# Fitting an antibody to an acidic site on a lipocalin-like protein

The target was a lipocalin-like domain-containing protein. Its site was formed largely by loops, with acidic side chains alongside hydrophobic ones.

Target sequence: MSKVVGRWRIKWMETWDQDVVDLVEPGYFQFDEDGLGFFVFGAVEGQIDYRIPEDGGRVEFSWSGNDDGREKSGRGWFQLLSSRSAKGEFFIHCGDESAVEIEHQT

Starting antibody Fv: VH: QVELVQSGAEVKKPGESLKISCKGSGYLSSYITLGWVRQAPGKGLEWMGEIDTDDGDTEYSPSFQGQVTISADKSISTAYLQWSSLKASDTAMYYCARLLIRRRILNYWGQGTLVTVSS VL: DIALTQPASVSGSPGQSITISCTGTSSDVGNLEYLSWYQQHPGKAPKLMIYEVSKRASGVSNRFSGSKSGNTASLTISGLQAEDEADYYCSSYASSSSGIVFGGGTKLTVL

Structure prediction before any mutation:
């Protein structure tokens, strides 16, 4: 089974302070077994379509969702550092971007 | 940090005009919906209306339609609540708050602006 | 006209659990699906505690929980502490008001 599957707590984002990331609820990325997922941070939420290249171990994804009802989309990637931690980048199409650090919730 | 900072307390007479402000900073400095909430002395919270600070789209509670003007200046991340002619019954605490439209909650609040209209 | 009806006051002793009710009296508030709870200490702005009936806002103690049954939502505070003494407002969306509506508020006294 993929090591990426599960819920990952957002520990840090470069562009937004943690109180913004956790504006409503603790920010997270969720990766499901079927190559789909979901995330929430601040007022931003989206559905994830991800792939893991066989040779890289790096999760690459696109997402579609909204910022408090305003349609948004983008992309991102995560590199697993261990079974419990990953780092990556999150991009809003024609908008902001941020480095991201996440930790697996178990 | 994420802050909504409101203008200072006001003491006015009936018939005077007034414009109070609410400025967002940090995450709250762009592309947000702000709402206004009245609390008369010793009373509960009353929804007045909201504004999308990006395009100026406003919605008023029926009780406040035509009674106040809600506006915004996007260039300085500031929303306003304005009366053309104050009444003694306008004496209240006025809060601005970030409205999350999809979640239908007010998750960040300004410190409040006390408006006193003495007859 | 939309109403969210709350008791005017509730009291409890330190360590007890108390419940504050909020009843929708109009179909405008739907099934209270977006019911939220705010805490307000004297002289302070309200603070969001619970949203979407039962979800805790960031930083809110797990002593606070929310639920609903029919058209009545409940805020439950377990392990009551002196600092919980405040006014509590429920809030929902009402289509006839084109926005947010608040209950009348409940004063919680910790004896």
């Amino acid at each position: 089974m993929s090591k990426v599957v599960g819920r990952w707590r957002i520990k840090w984002m470069e562009t937004w302070d943690q109180d913004v990331v956790d504006l409503v609820e603790p920010g997270y990325f969720q990766f499901d077994e079927d190559g789909l997922g979901f995330f929430v941070f601040g007022a931003v939420e989206g559905q994830i379509d991800y792939r893991i290249p066989e040779d890289g171990g790096r999760v690459e994804f696109s997402w579609s969702g909204n910022d408090d009802g305003r349609e948004k989309s983008g992309r991102g990637w995560f590199q697993l550092l261990s079974s419990r931690s990953a780092k990556g980048e999150f991009f809003i199409h024609c908008g902001d971007e941020s480095a991201v650090e996440i930790e697996h919730q178990t | 940090q994420v802050e909504l900072v409101q203008s200072g307390a006001e003491v006015k007479k009936p018939g005077e005009s007034l414009k109070i402000s609410c400025k967002g900073s940090g995450y709250l400095s762009s592309y947000i919906t702000l709402g206004w909430v009245r609390q008369a002395p010793g009373k509960g919270l009353e929804w007045m209306g909201e504004i999308d600070t990006d395009d100026g789209d406003t919605e008023y509670s029926p009780s406040f339609q035509g009674q106040v003007t809600i506006s915004a200046d996007k260039s300085i991340s500031t929303a306003y609540l304005q009366w053309s002619s104050l009444k003694a019954s306008d004496t209240a605490m006025y809060y601005c708050a970030r409205l999350l439209i999809r979640r239908r909650i007010l998750n960040y609040w300004g410190q409040g602006t006390l408006v006193t209209v003495s007859s | 006209d939309i109403a969210l009806t709350q008791p005017a006051s509730v009291s409890g002793s330190p360590g007890q659990s108390i419940t504050i009710s909020c009843t929708g009296t109009s179909s405008d508030v739907g099934n209270l699906e977006y019911l939220s709870w705010y805490q307000q200490h004297p002289g302070k702005a309200p603070k969001l505690m619970i949203y979407e009936v039962s979800k805790r806002a960031s930083g809110v103690s797990n002593r606070f929980s929310g639920s609903k049954s029919g058209n009545t939502a409940s805020l439950t505070i377990s392990g009551l502490q002196a600092e919980d003494e405040a006014d509590y407002y429920c809030s929902s969306y009402a289509s006839s008001s084109s926005g947010i509506v608040f209950g009348g508020g409940t004063k919680l006294t910790v004896l």

Numbering runs sequentially along each chain. Binder residues are labelled heavy or light, and all others belong to the target. Every structure and outcome here was computed rather than measured.

In the starting model, CDR-H3 reached from L23, V24 and E25 to the loop around D68, while the light chain lay against D22 and V24. Each mutant was compared with the template, the best design up to that point.

## CDR-H3 and its neighbours

The first mutant combined heavy I101K with light S58R. Heavy I101 made a backbone hydrogen bond to D68, while light S58 rested on D22 and bonded to the backbones of D22 and V24. The pair seemed not to matter for predicted binding and was not kept. The lysine retained the backbone bond, and the arginine shifted to D19. A salt bridge formed between heavy D55 and R70, while heavy I105 left V24, so gains may have offset losses.

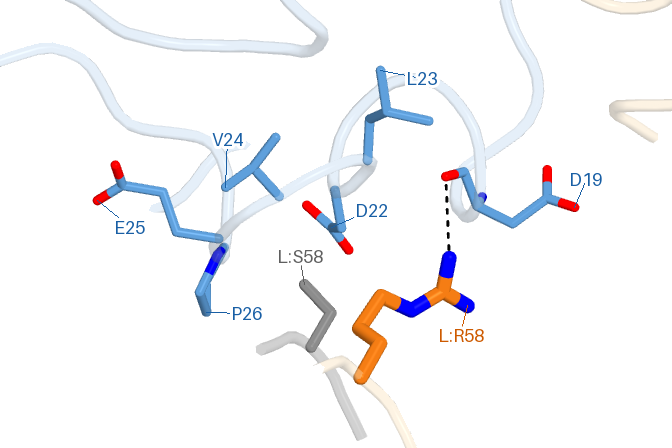
Light S58R near target D19, D22 and V24, with the old side chain gray, the new one orange and target residues blue. Throughout, dashed lines are the polar contacts of just the one model drawn; the text follows the consensus of the predictions, so the two can differ.

Heavy L100G and heavy R103G removed a leucine lying against L23 and D68 and an arginine paired with E25. The complex was predicted to form far less readily. No reliable pose emerged, but glycine could presumably replace neither the nonpolar surface nor the charge.

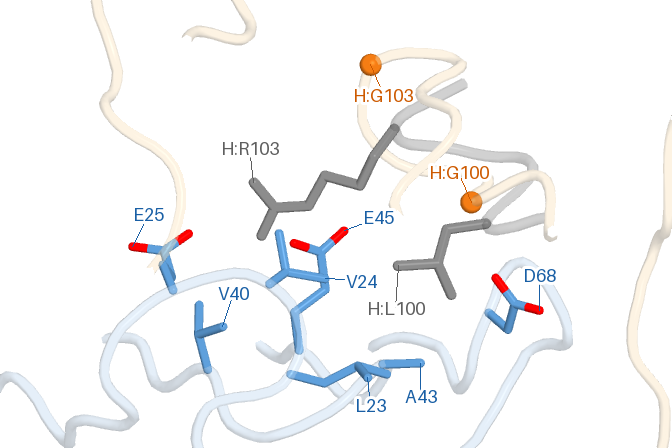
Heavy L100G and R103G beside target L23, E25 and D68.

Heavy L100H changed the same leucine, together with heavy Y27G at a tyrosine that grazed W16. Predicted affinity fell far below the template's. The new contacts were uncertain, though histidine may have been too polar for the leucine's place.

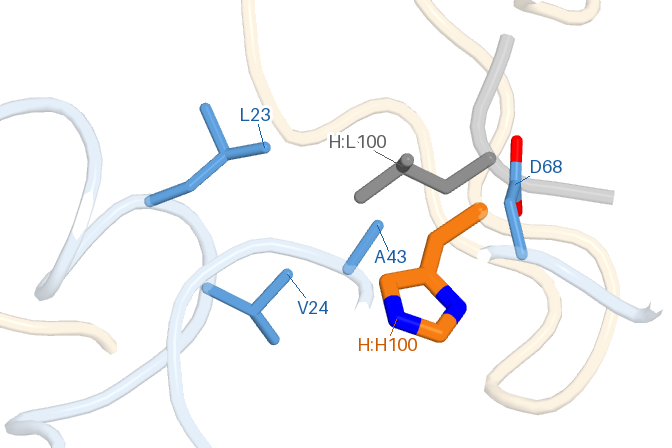
Heavy L100H among target L23, V24, A43 and D68.

Heavy L100F came with heavy I105L, at an isoleucine resting on V24. These left the modelled hold looser, with no dependable pose. Both replacements were hydrophobic, suggesting that shape also mattered at one or both positions.

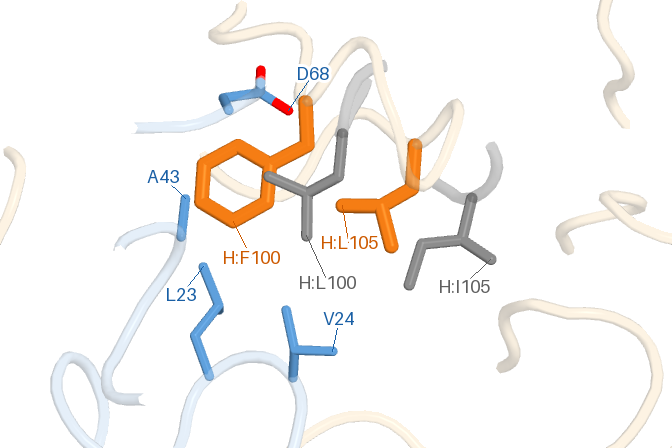
Heavy L100F and I105L near target L23, V24 and D68.

## Around D68 and R70

Heavy D52Q replaced an aspartate salt-bridged to R70, and heavy L99K a leucine that only brushed D68. Together they appeared to make little difference to computed binding, and the template stayed. The glutamine had no stable contact, the lysine still only brushed D68, and light S58 gained a hydrogen bond to the V24 backbone. The salt bridge was perhaps dispensable, or its loss compensated.

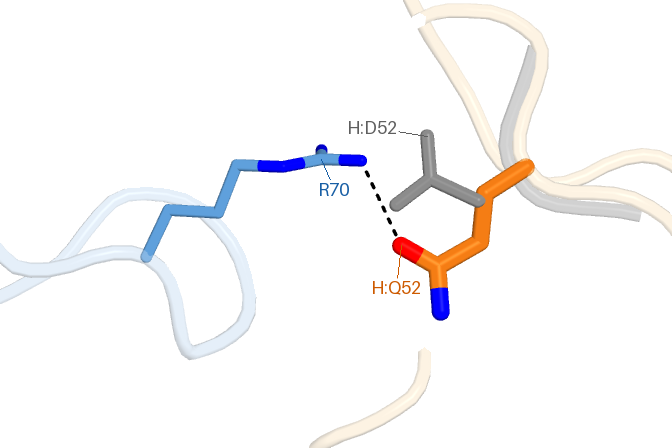
Heavy D52Q opposite target R70.

Heavy I101R, at the backbone contact with D68, was paired with light G99S, at a glycine with no lasting target contact. This complex was expected to form less readily. Its geometry was unresolved, and the old contacts did not explain the loss, since arginine can offer the same backbone bond.

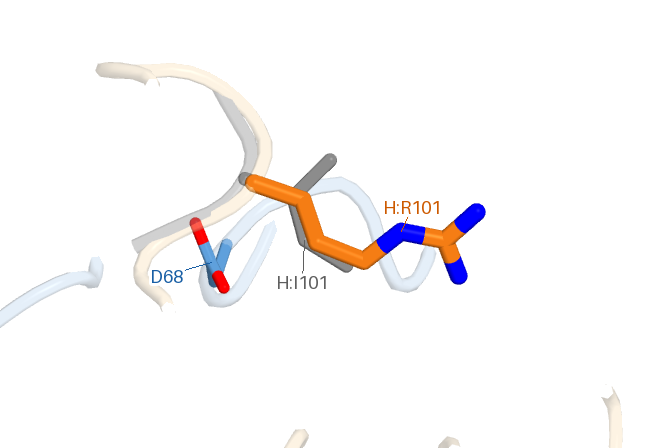
Heavy I101R next to target D68.

## Both chains around L23 and V24

Heavy L100N altered the leucine against L23 and D68, while light Y51H altered a framework tyrosine against V24. Computed affinity dropped sharply. The binder could not be placed with confidence, but more polar side chains plausibly suited L23 and V24 poorly.

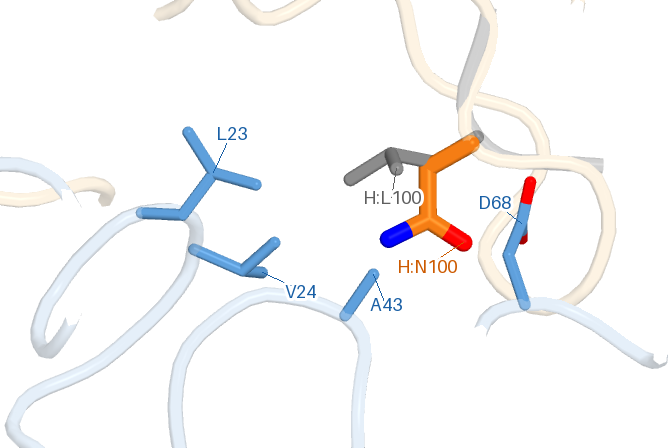
Heavy L100N, laid onto the template's pose, with target L23, A43 and D68.

Heavy L99T and light S58G changed the leucine skimming D68 and the serine bonded to D22 and V24. They left the predicted grip much weaker, without a trustworthy pose. Glycine may have cost a side-chain hydrogen bond and loosened CDR-L2, though the threonine could also have contributed.

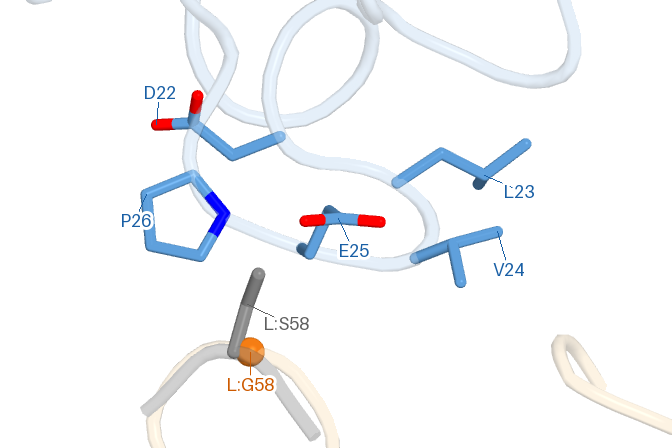
Light S58G along target D22 to P26.

Heavy L100H returned, now with light Y51W, again changing the residues against L23, D68 and V24. The pair seemed to hurt predicted binding badly, and no clear pose was found. Both mutants carrying this histidine fared similarly, so little could be inferred about the tryptophan.

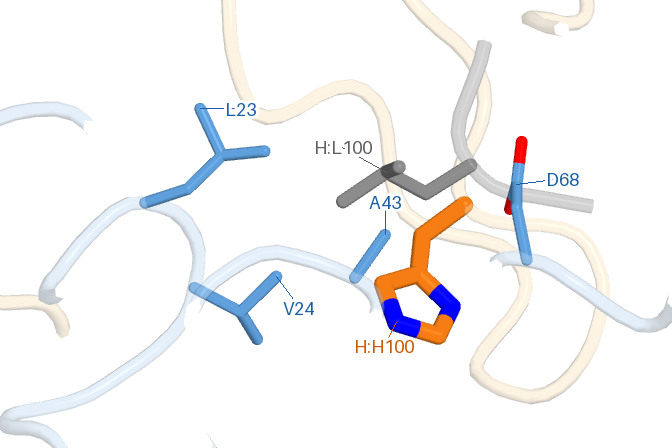
Heavy L100H facing target L23, V24, A43 and D68.

Heavy I101T changed the residue whose backbone met D68, and light R56Y an arginine at the fringe of V24. With these mutations, the complex was predicted to assemble less easily. Its contacts remained uncertain, and the old ones offered no clear cause.

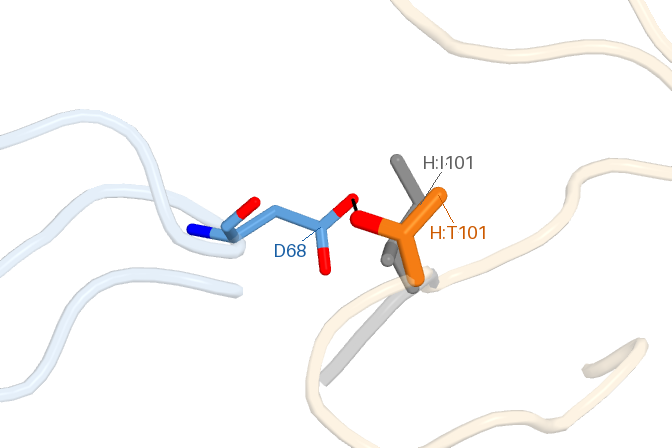
Heavy I101T beside target D68.

Heavy L100G was next combined with heavy R103Y, replacing the leucine on L23 and D68 and the partner of E25. Modelled affinity decreased greatly. No pose was convincing, but an aromatic ring apparently could not make up for losing both leucine and positive charge.

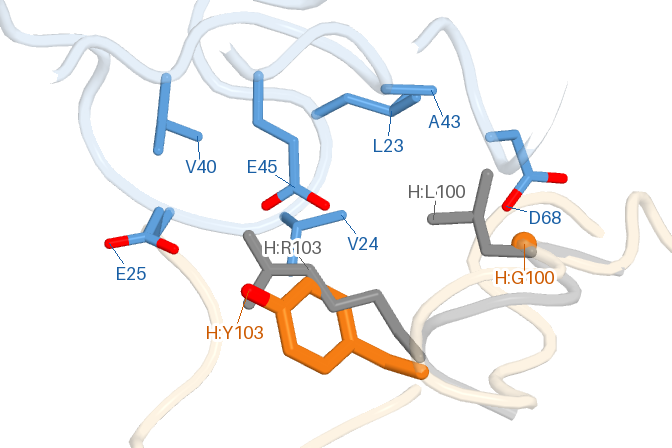
Heavy R103Y and L100G, overlaid on the template's pose, near target L23, E25 and D68.

Heavy L99Y enlarged the residue brushing D68, while light Y51L shrank the one against V24. They left the predicted hold tighter, and this mutant became the template. The new tyrosine still scarcely reached D68, and the new leucine still met V24. Light S58 gained hydrogen bonds to the V24 and E25 backbones and settled against E25, while heavy L100 lost its packing with L23. The smaller light-chain residue may have let CDR-L2 sit closer, although neither mutation was tested alone.

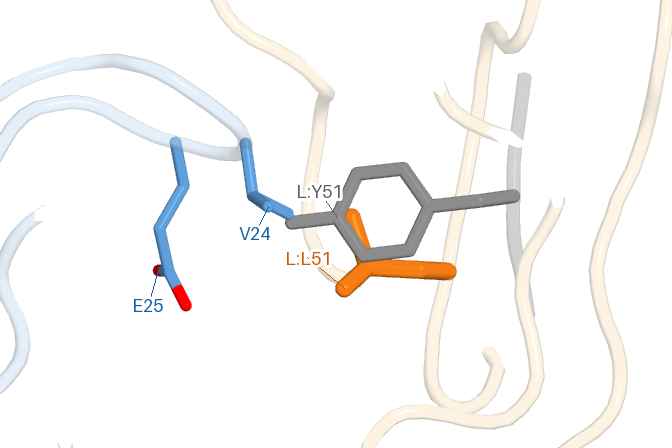
Light Y51L by target V24 and E25.

## Along the stretch from D22 to P26

On this template, heavy R103N replaced the arginine paired with E25, and light S58V the serine bonded to the backbones of D22, V24 and E25. The combination appeared very harmful to computed binding. The asparagine merely grazed V24, and the valine only leaned on D22. Heavy R102 also shifted from D68 and G69 toward A43 and E45. Losing the salt bridge and the hydrogen bonds together was the likely cause.

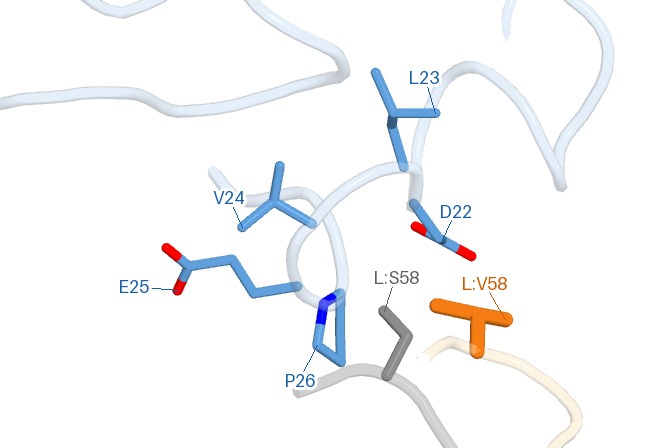
Light S58V near target D22, V24 and E25.

Light S58Y changed that serine again, alongside heavy N107L, at an asparagine that by now only skimmed L23 and V24. The complex was expected to form less readily. The leucine nestled against both residues, while the tyrosine lay on D22 and P26 and kept only the backbone-to-backbone bond with V24. Heavy I105 also lost its packing on V24. These losses may have outweighed the added hydrophobic contact.

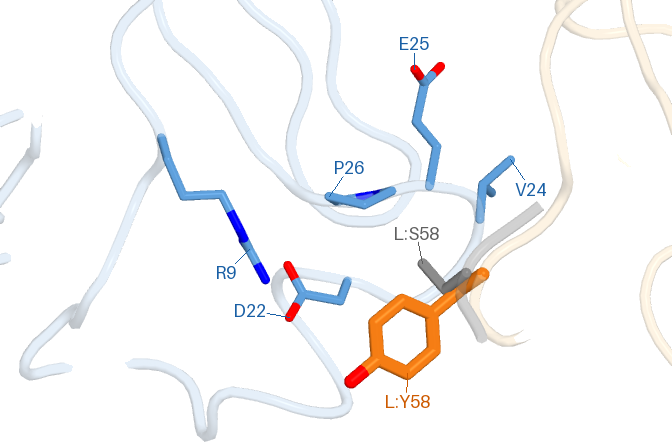
Light S58Y with target D22, V24, E25 and P26.

Heavy N107P replaced the same lightly touching asparagine, and heavy S30D a serine with no persistent target contact. Predicted affinity rose far above the template's, and both mutations were kept. The proline fitted against L23 and V24, while the aspartate found no stable partner. Heavy Q1 gained a backbone hydrogen bond to D17 and heavy L100 packed against A43, though heavy Y27 lost its packing with L23. Proline may have supplied nonpolar surface while stiffening CDR-H3, but an indirect effect of the aspartate could not be excluded.

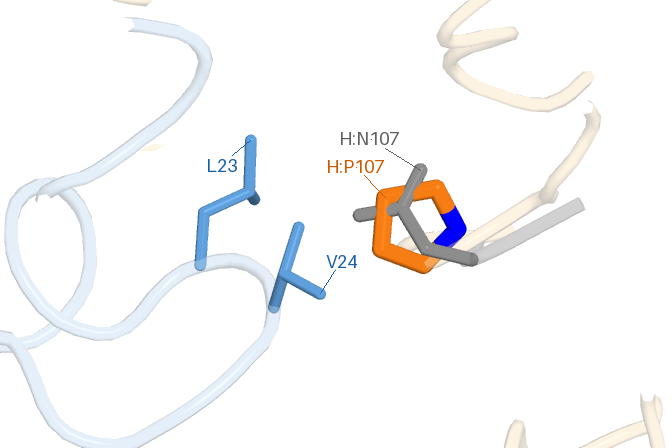
Heavy N107P against target L23 and V24.

## The whole interface

The best design carried heavy S30D, heavy L99Y, heavy N107P and light Y51L. It was predicted to bind far better than the start, with a confidently modelled interface.

Final sequences: VH: QVELVQSGAEVKKPGESLKISCKGSGYLSDYITLGWVRQAPGKGLEWMGEIDTDDGDTEYSPSFQGQVTISADKSISTAYLQWSSLKASDTAMYYCARYLIRRRILPYWGQGTLVTVSS VL: DIALTQPASVSGSPGQSITISCTGTSSDVGNLEYLSWYQQHPGKAPKLMILEVSKRASGVSNRFSGSKSGNTASLTISGLQAEDEADYYCSSYASSSSGIVFGGGTKLTVL

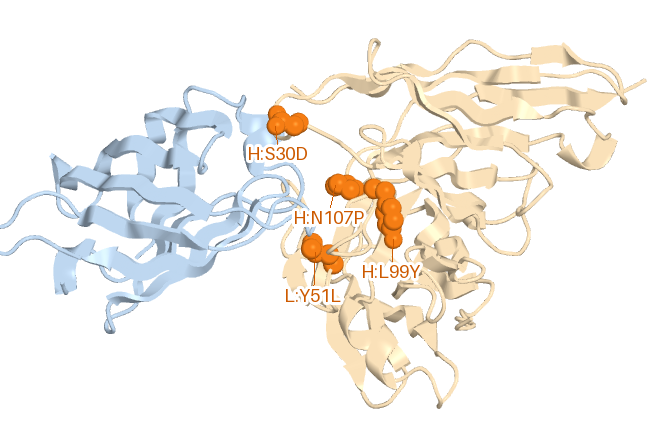
The final complex, with the target pale blue, the binder pale orange and side chains that differ from the start as orange spheres.

The predictions favored compact nonpolar side chains over L23 and V24, supplied by heavy P107, heavy I105 and light L51. Heavy V2 and heavy L28 extended this cover toward V20, W16 and F41. Leucine was preferred at heavy 100, against A43 and D68, as every mutant replacing it lost predicted affinity.

Around these contacts, the favored design matched the target's charges: heavy R98 with D68, heavy R102 with E45 and heavy R103 with E25. Heavy Y31 and heavy D52 met R70, although the aspartate appeared replaceable. The backbones of heavy I101 and heavy R102 bonded to D68, and the small, hydroxyl-bearing light S58 suited the target backbone from D22 to E25.

Because mutations came in pairs, these preferences remained inferences. The predictions argued against glycine, polar or aromatic residues at heavy 100, against removing the charge at heavy 103, and against glycine, valine or tyrosine at light 58. Simply adding positive charge brought no predicted gain, even at this acidic site.